Mutational analysis of a minibinder against a Staphylococcus capitis tubby C-terminal domain-like protein

The binder covers a surface of the Staphylococcus capitis tubby C-terminal domain-like protein where an exposed strand edge lies beside a helix bearing both acidic and nonpolar side chains. The starting design, a 91-residue minibinder, pairs its first strand with that edge and lays its sheet across the helix. All structures and effects described here are computed predictions, plausible but not verified by measurement.

Target sequence: MNKPVKFTYDNEDYFIKKTSPETCTITNYENEKLSHWAKNEGQVSFHILDESSKPIEELLIILSHALMNKI

Starting binder sequence: QKILKTYIINEKNKKIESYEKDDDKKYYFEFHFLSKGRELEARFIRYYDNGIKRGEIYLNSIGYYVEITEYDEDGELEESYKIYKIEDLLN

Here is the predicted structure of the unmutated complex.
């Protein structure tokens, strides 16, 4: 079941969506893709996809990583 | 889609390496499990080149919050804030 996780930072809403068992994407309110977390053959990569993501990239990393590694 | 910056996360040594044109940064992070079942307590820590802690993001799955703390290059606290209502982290 692909259920988005919402968080609010600096009065902006963001959505974390698990797109597969090993991938997730964060979007803004307008559904623009901001980042992509992916695990491939035991290696995790995190991609910044939009310039607006750079000031909060650490937040996007930890939230994506925590979601994908929940027990 | 265009990729502007890539981070590689090494879960074995808890390092994060970044790739951008002419830029290579390394970060350190940890994940800790509380002994009380499926609770997740996680920390992501970033350092300046001089070894001083630059930033810390703390996640607590029981309270559904993230706390962000940032420091200057002298190790003095600059900013600390929480993000609430991170839904369904246990899902």
């Amino acid at each position: 079941m692909n259920k988005p996780v919402k968080f609010t930072y600096d009065n902006e809403d963001y959505f974390i969506k698990k797109t597969s068992p090993e991938t997730c994407t964060i979007t803004n309110y307008e559904n623009e893709k901001l980042s992509h977390w992916a695990k491939n053959e035991g290696q995790v990569s995190f991609h910044i996809l939009d310039e607006s993501s750079k000031p909060i990239e650490e937040l996007l990393i930890i939230l994506s990583h925590a979601l994908m590694n929940k027990i | 889609q265009k990729i502007l910056k890539t981070y590689i996360i090494n879960e074995k040594n808890k390092k994060i390496e970044s790739y951008e044109k002419d830029d290579d940064k390394k970060y350190y992070f940890e994940f800790h499990f509380l002994s009380k079942g499926r609770e997740l307590e996680a920390r992501f820590i970033r350092y300046y080149d001089n070894g001083i802690k630059r930033g810390e993001i703390y996640l607590n799955s029981i309270g559904y919050y993230v706390e962000i703390t940032e420091y200057d290059e002298d190790g003095e606290l600059e900013e600390s804030y929480k993000i609430y209502k991170i839904e369904d982290l246990l899902n």

Each mutant is made from the incumbent, the best binder so far, and is compared with it.

F44L, in binder strand 4, is strongly favored by the calculation and becomes the incumbent. The phenylalanine lies against target E58 and I62, and leucine keeps both while also reaching I61. The smaller, branched side chain probably fits more closely between the turns of the helix.

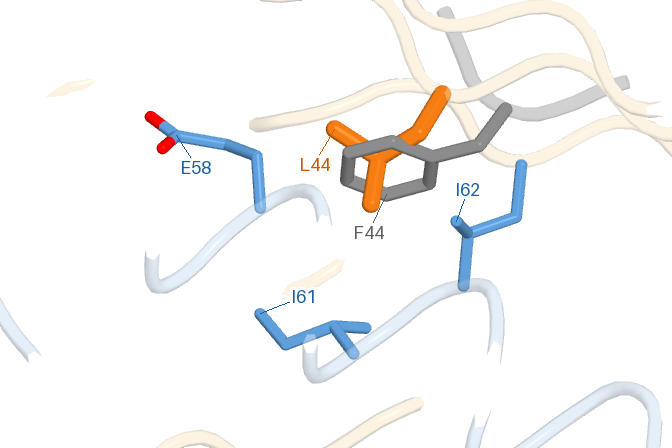
F44L is shown with the old side chain in gray, the new one in orange, and target E58, I61 and I62 in blue. Throughout, dashed lines are the polar contacts of just the one model drawn; the discussion ignores those that don't recur across predictions.

L44G is predicted to diminish binding greatly. With no side chain, glycine gives up the packing against target E58, I61 and I62, presumably leaving a cavity between sheet and helix.

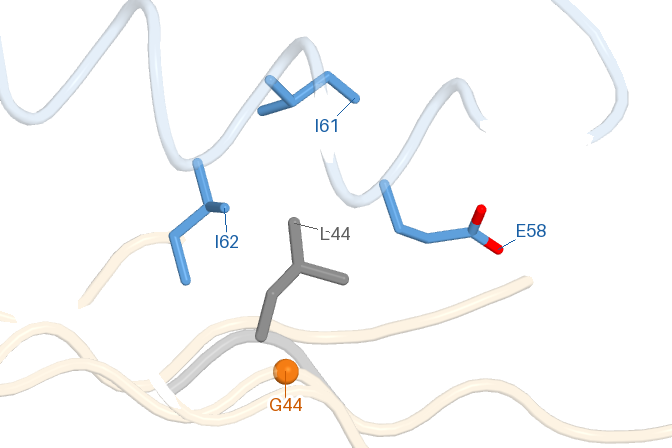
L44G is shown beside target E58, I61 and I62.

L40H, also in strand 4, is disfavored. Leucine rests on target A66, whereas histidine loses that contact and only grazes I71. A polar ring is likely a poorer partner for the alanine methyl group than an aliphatic chain is.

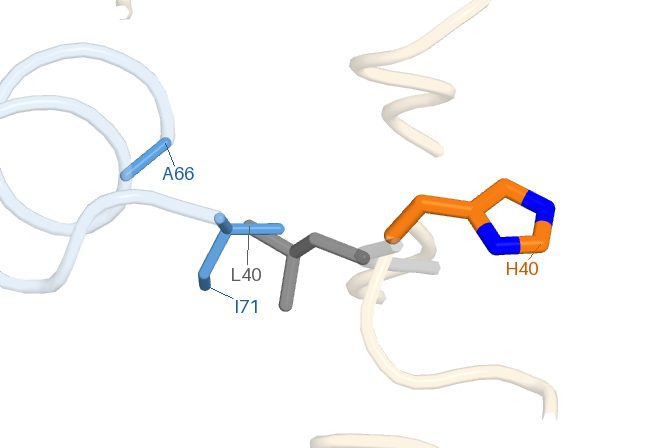
L40H appears with target A66 and I71.

L44R is strongly disfavored by the calculation. The mutant cannot be placed reliably on the target, so its contacts are unknown. Although target E58 is nearby, a long, charged side chain probably suits the nonpolar space beside I61 and I62 poorly.

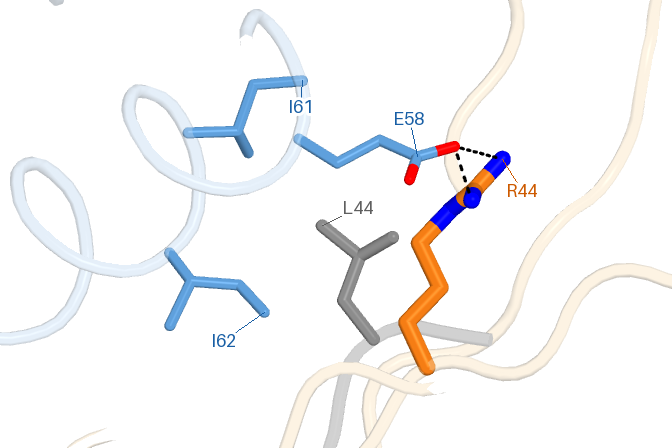
Target E58, I61 and I62 are drawn around L44R.

For I9T, in strand 1, the prediction is greatly diminished binding. Isoleucine makes a backbone hydrogen bond with target V44 and packs against V44 and H65, while the mutant has no dependable bound arrangement. Threonine could form the same backbone bond, which suggests that the larger nonpolar side chain helps secure the strand pairing.

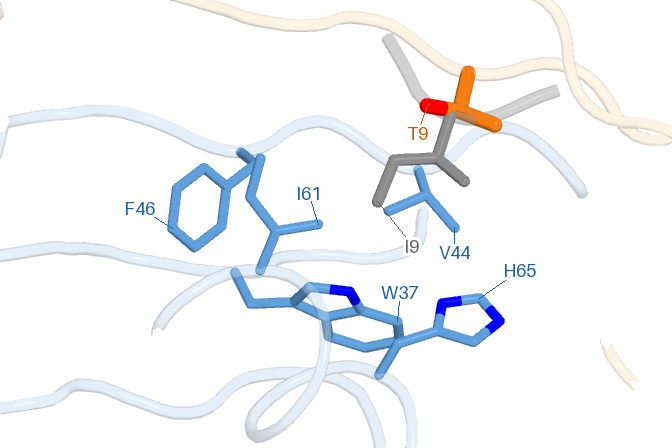
I9T is shown among target W37, V44, F46, I61 and H65.

S35K, in strand 3, is predicted to boost binding and is carried forward with F44L. Serine has no lasting contact, but lysine lies along target N69 and donates a hydrogen bond to its backbone. Its length appears to extend the interface to the end of the helix, where binder L40 also gains contact with target K70.

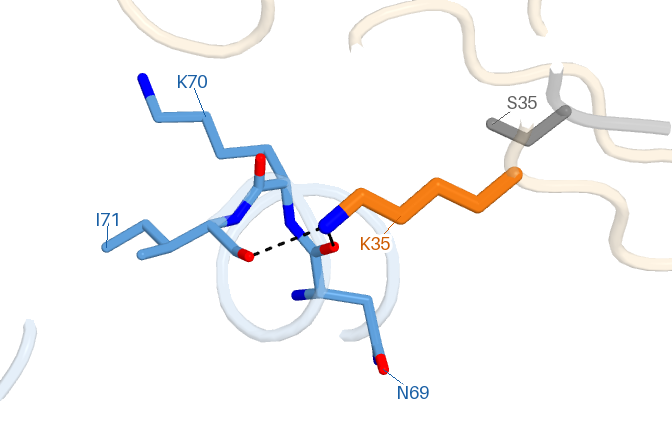
S35K appears beside target N69, K70 and I71.

Y27E, in the same strand, leaves predicted binding about unchanged and is not retained. Tyrosine makes no stable contact, and glutamate brings a like charge near target E57. Any repulsion may be weak at this peripheral site, or offset by a new hydrogen bond from binder Q1 to the backbone of target L49.

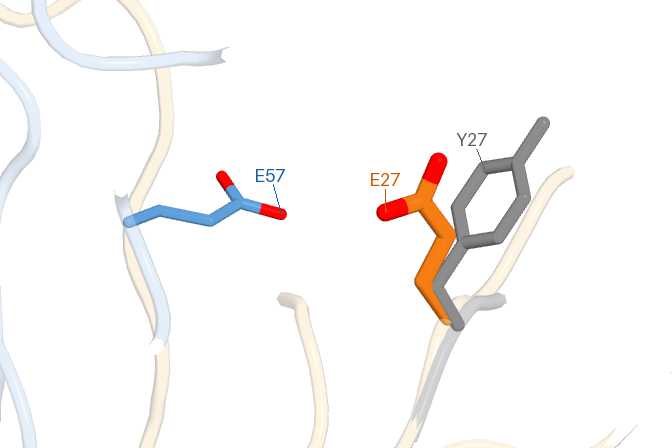
Y27E is drawn with target E57.

The calculation disfavors the combination of T6E in strand 1, D22E in a loop and E39S in strand 4. Glutamate at binder position 6 preserves the hydrogen bond and packing with target H47, and the other positions have no persistent target contact before or after. Binder L40 loses target K70, but the contacts do not clearly explain the result or single out a mutation.

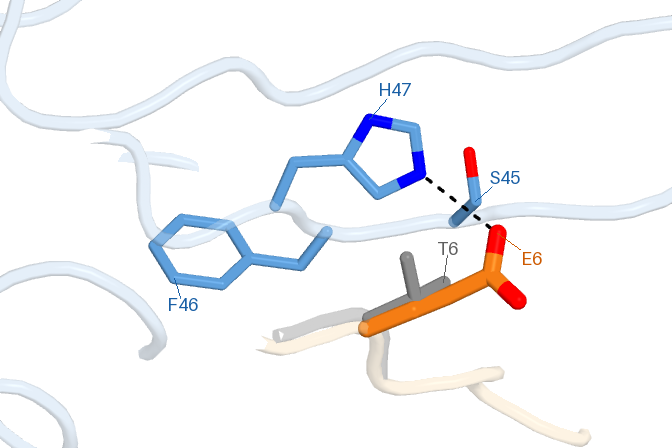
T6E is shown with target S45, F46 and H47.

Together, E20D in a loop, L40I in strand 4 and I57T in strand 5 are favored, and all three enter the incumbent. Binder position 20 stays out of the interface, and I40 retains the packing against target A66 and K70. Binder T57 keeps target E58 and I62 but releases target L59, which binder V66 now touches. The gain cannot be assigned to any one mutation.

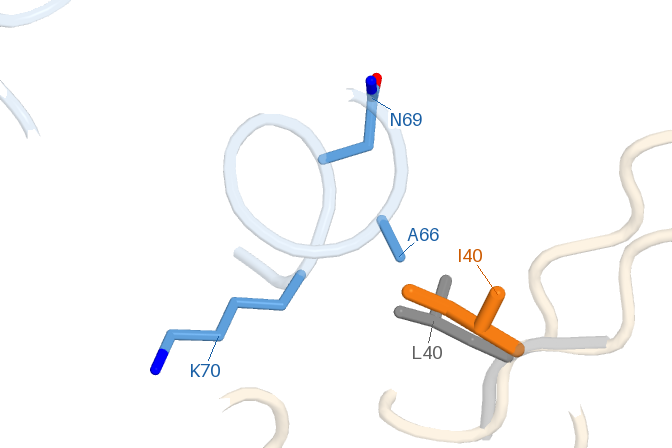
L40I appears with target A66, N69 and K70.

F29H, in strand 3, is predicted to diminish binding. Phenylalanine spans target E57, E58 and I61, while histidine contacts only E58. A new hydrogen bond to that glutamate apparently fails to repay the lost packing.

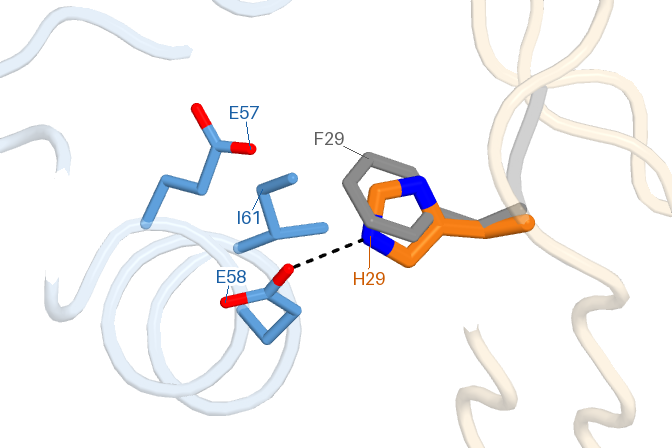
F29H is shown against target E57, E58 and I61.

The mutant combining R43E in strand 4, Y81W in strand 7 and I86N in a loop is strongly disfavored. In the incumbent, binder Y81 packs against target Y9, while binder R43 and I86 only brush target I62 and L63, respectively. No reliable complex emerges for the mutant, so the effects of the charge reversal, the larger ring and the added polarity cannot be separated.

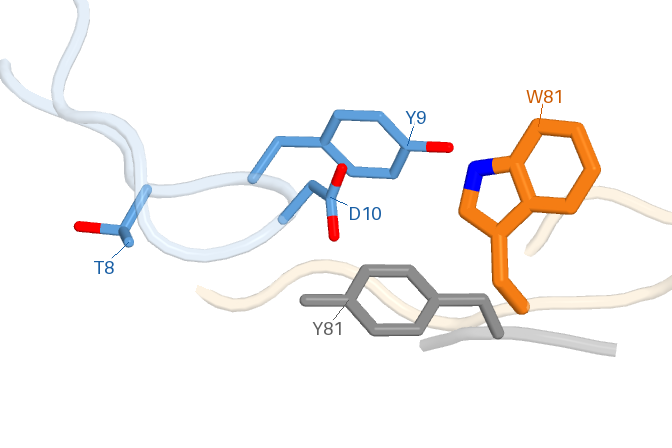
Y81W is drawn near target T8, Y9 and D10.

With L44V, predicted binding is sharply diminished. Leucine in the current incumbent contacts target E58 and I61, whereas valine touches I62 instead, and contacts shift elsewhere, including loss of the salt bridge from binder R46 to target E57. Valine is nonpolar but probably too short to hold the sheet in the same position.

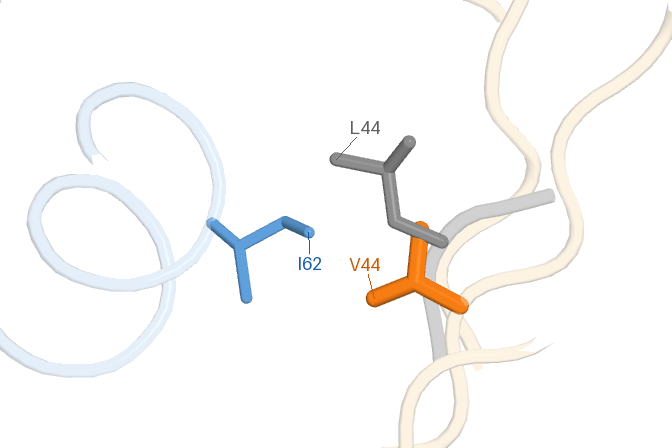
L44V is shown with target I62, with the old binder laid onto the new pose.

F29M is disfavored by the calculation. Methionine only skims target E58 and I61 and loses E57. Taken with the histidine mutant, this suggests that the site needs the broad, nonpolar face of phenylalanine.

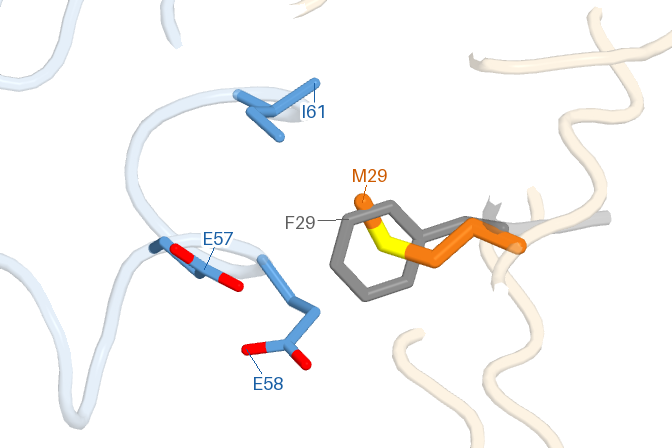
F29M appears beside target E57, E58 and I61.

T57K is predicted to diminish binding substantially. Lysine forms a salt bridge with target E58 but gives up threonine's contact with I62. Binder F29 also loses target E57, and binder I40 loses target A66, so the long side chain may disturb more packing than its charge pair is worth.

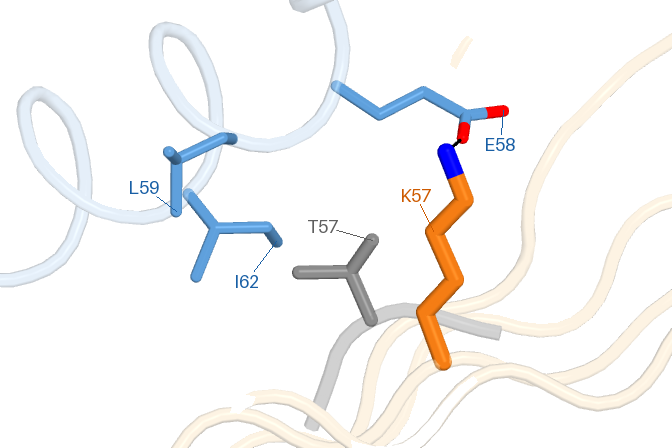
T57K is shown with target E58, L59 and I62.

L44F, which restores the starting residue, is strongly disfavored. The ring contacts target I62 in place of E58 and I61, and binder F29 and R46 both lose target E57. Of the residues tried here, only leucine is seen to reach target I61, which points to a requirement for shape as well as nonpolar character.

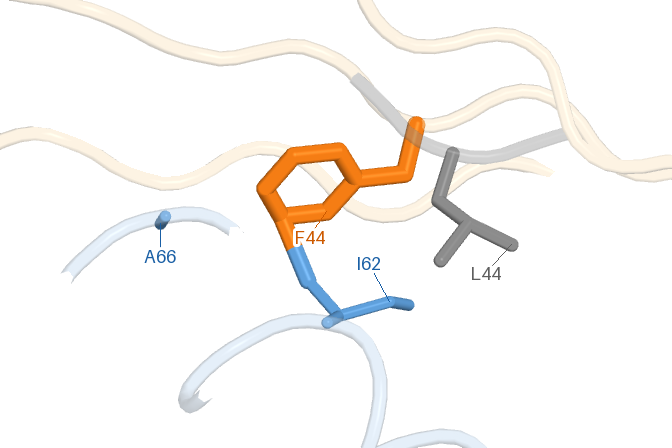
L44F is shown with target I62 and A66, with the old binder laid onto the new pose.

The calculation strongly disfavors F31K, in strand 3. Both side chains pack against target H65, and lysine adds a hydrogen bond to it. However, binder F29, F33 and I40 lose target E57, N69 and A66, respectively, suggesting that the ring supports the surrounding packing in a way that a flexible, charged chain does not.

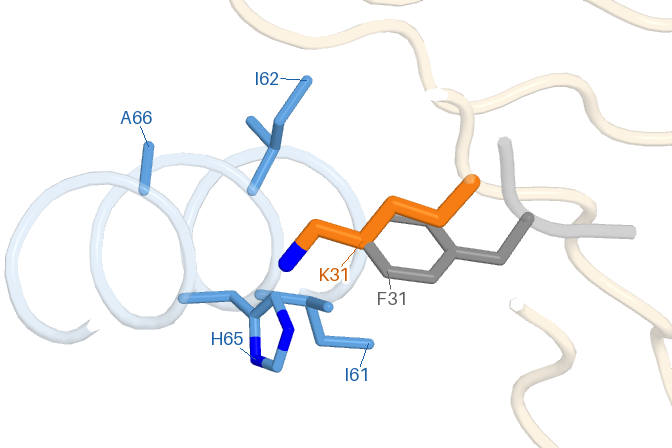
F31K appears among target I61, I62, H65 and A66.

R46S, in strand 4, is about neutral in the calculation, and the incumbent stands. Arginine forms salt bridges with target E57 and E58, whereas serine scarcely reaches E58. Binder R54 picks up a salt bridge with E58 and may compensate.

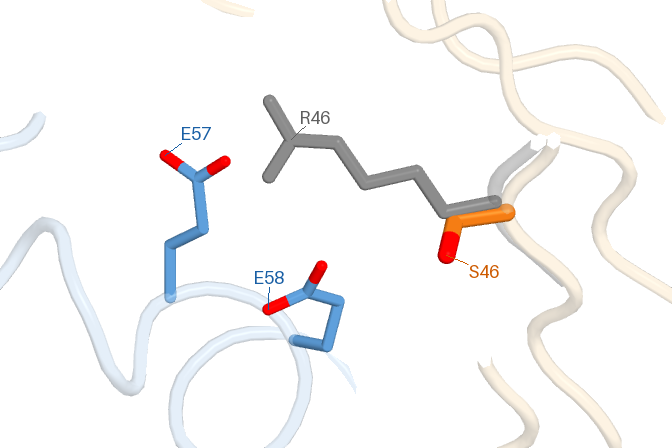
R46S is drawn beside target E57 and E58.

The best design overall carries E20D, S35K, L40I, F44L and I57T. It is strongly favored over the starting design, and its interface is predicted with confidence.

Final binder sequence: QKILKTYIINEKNKKIESYDKDDDKKYYFEFHFLKKGREIEARLIRYYDNGIKRGETYLNSIGYYVEITEYDEDGELEESYKIYKIEDLLN

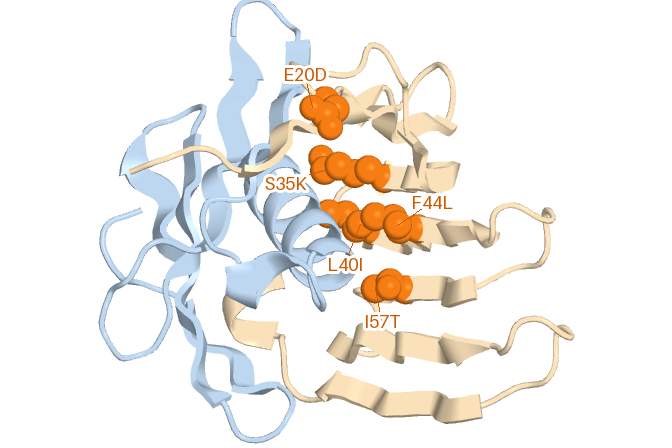
The final complex is shown with the target in pale blue, the binder in pale orange, and side chains that differ from the start as orange spheres.

The predictions favor a binder that pairs with the target's strand edge and packs closely along its helix. Binder L4, K5, Y7 and I9 supply backbone hydrogen bonds to target I48, F46 and V44, with isoleucine much preferred to threonine at position 9. Over the helix, the clearest preference is for leucine at binder position 44, reaching target I61, together with phenylalanines at binder positions 29 and 31. Toward the helix end, the calculation favors an aliphatic residue at binder position 40 against target A66 and a lysine at position 35 that reaches target N69. Threonine is accommodated at binder position 57, and binder Y81 and I83 cover target Y9, although their separate contributions are untested.

The changes to avoid, by these predictions, are a smaller, aromatic or charged residue at binder position 44 and polar replacements for the side chains at 9, 29, 31 and 40. A new hydrogen bond or salt bridge at 29, 31 or 57 is disfavored when packing is lost with it, while the salt bridges of binder R46 appear replaceable. Despite the acidic residues on its helix, this target is predicted to reward well-fitted nonpolar contact more than added charge pairing.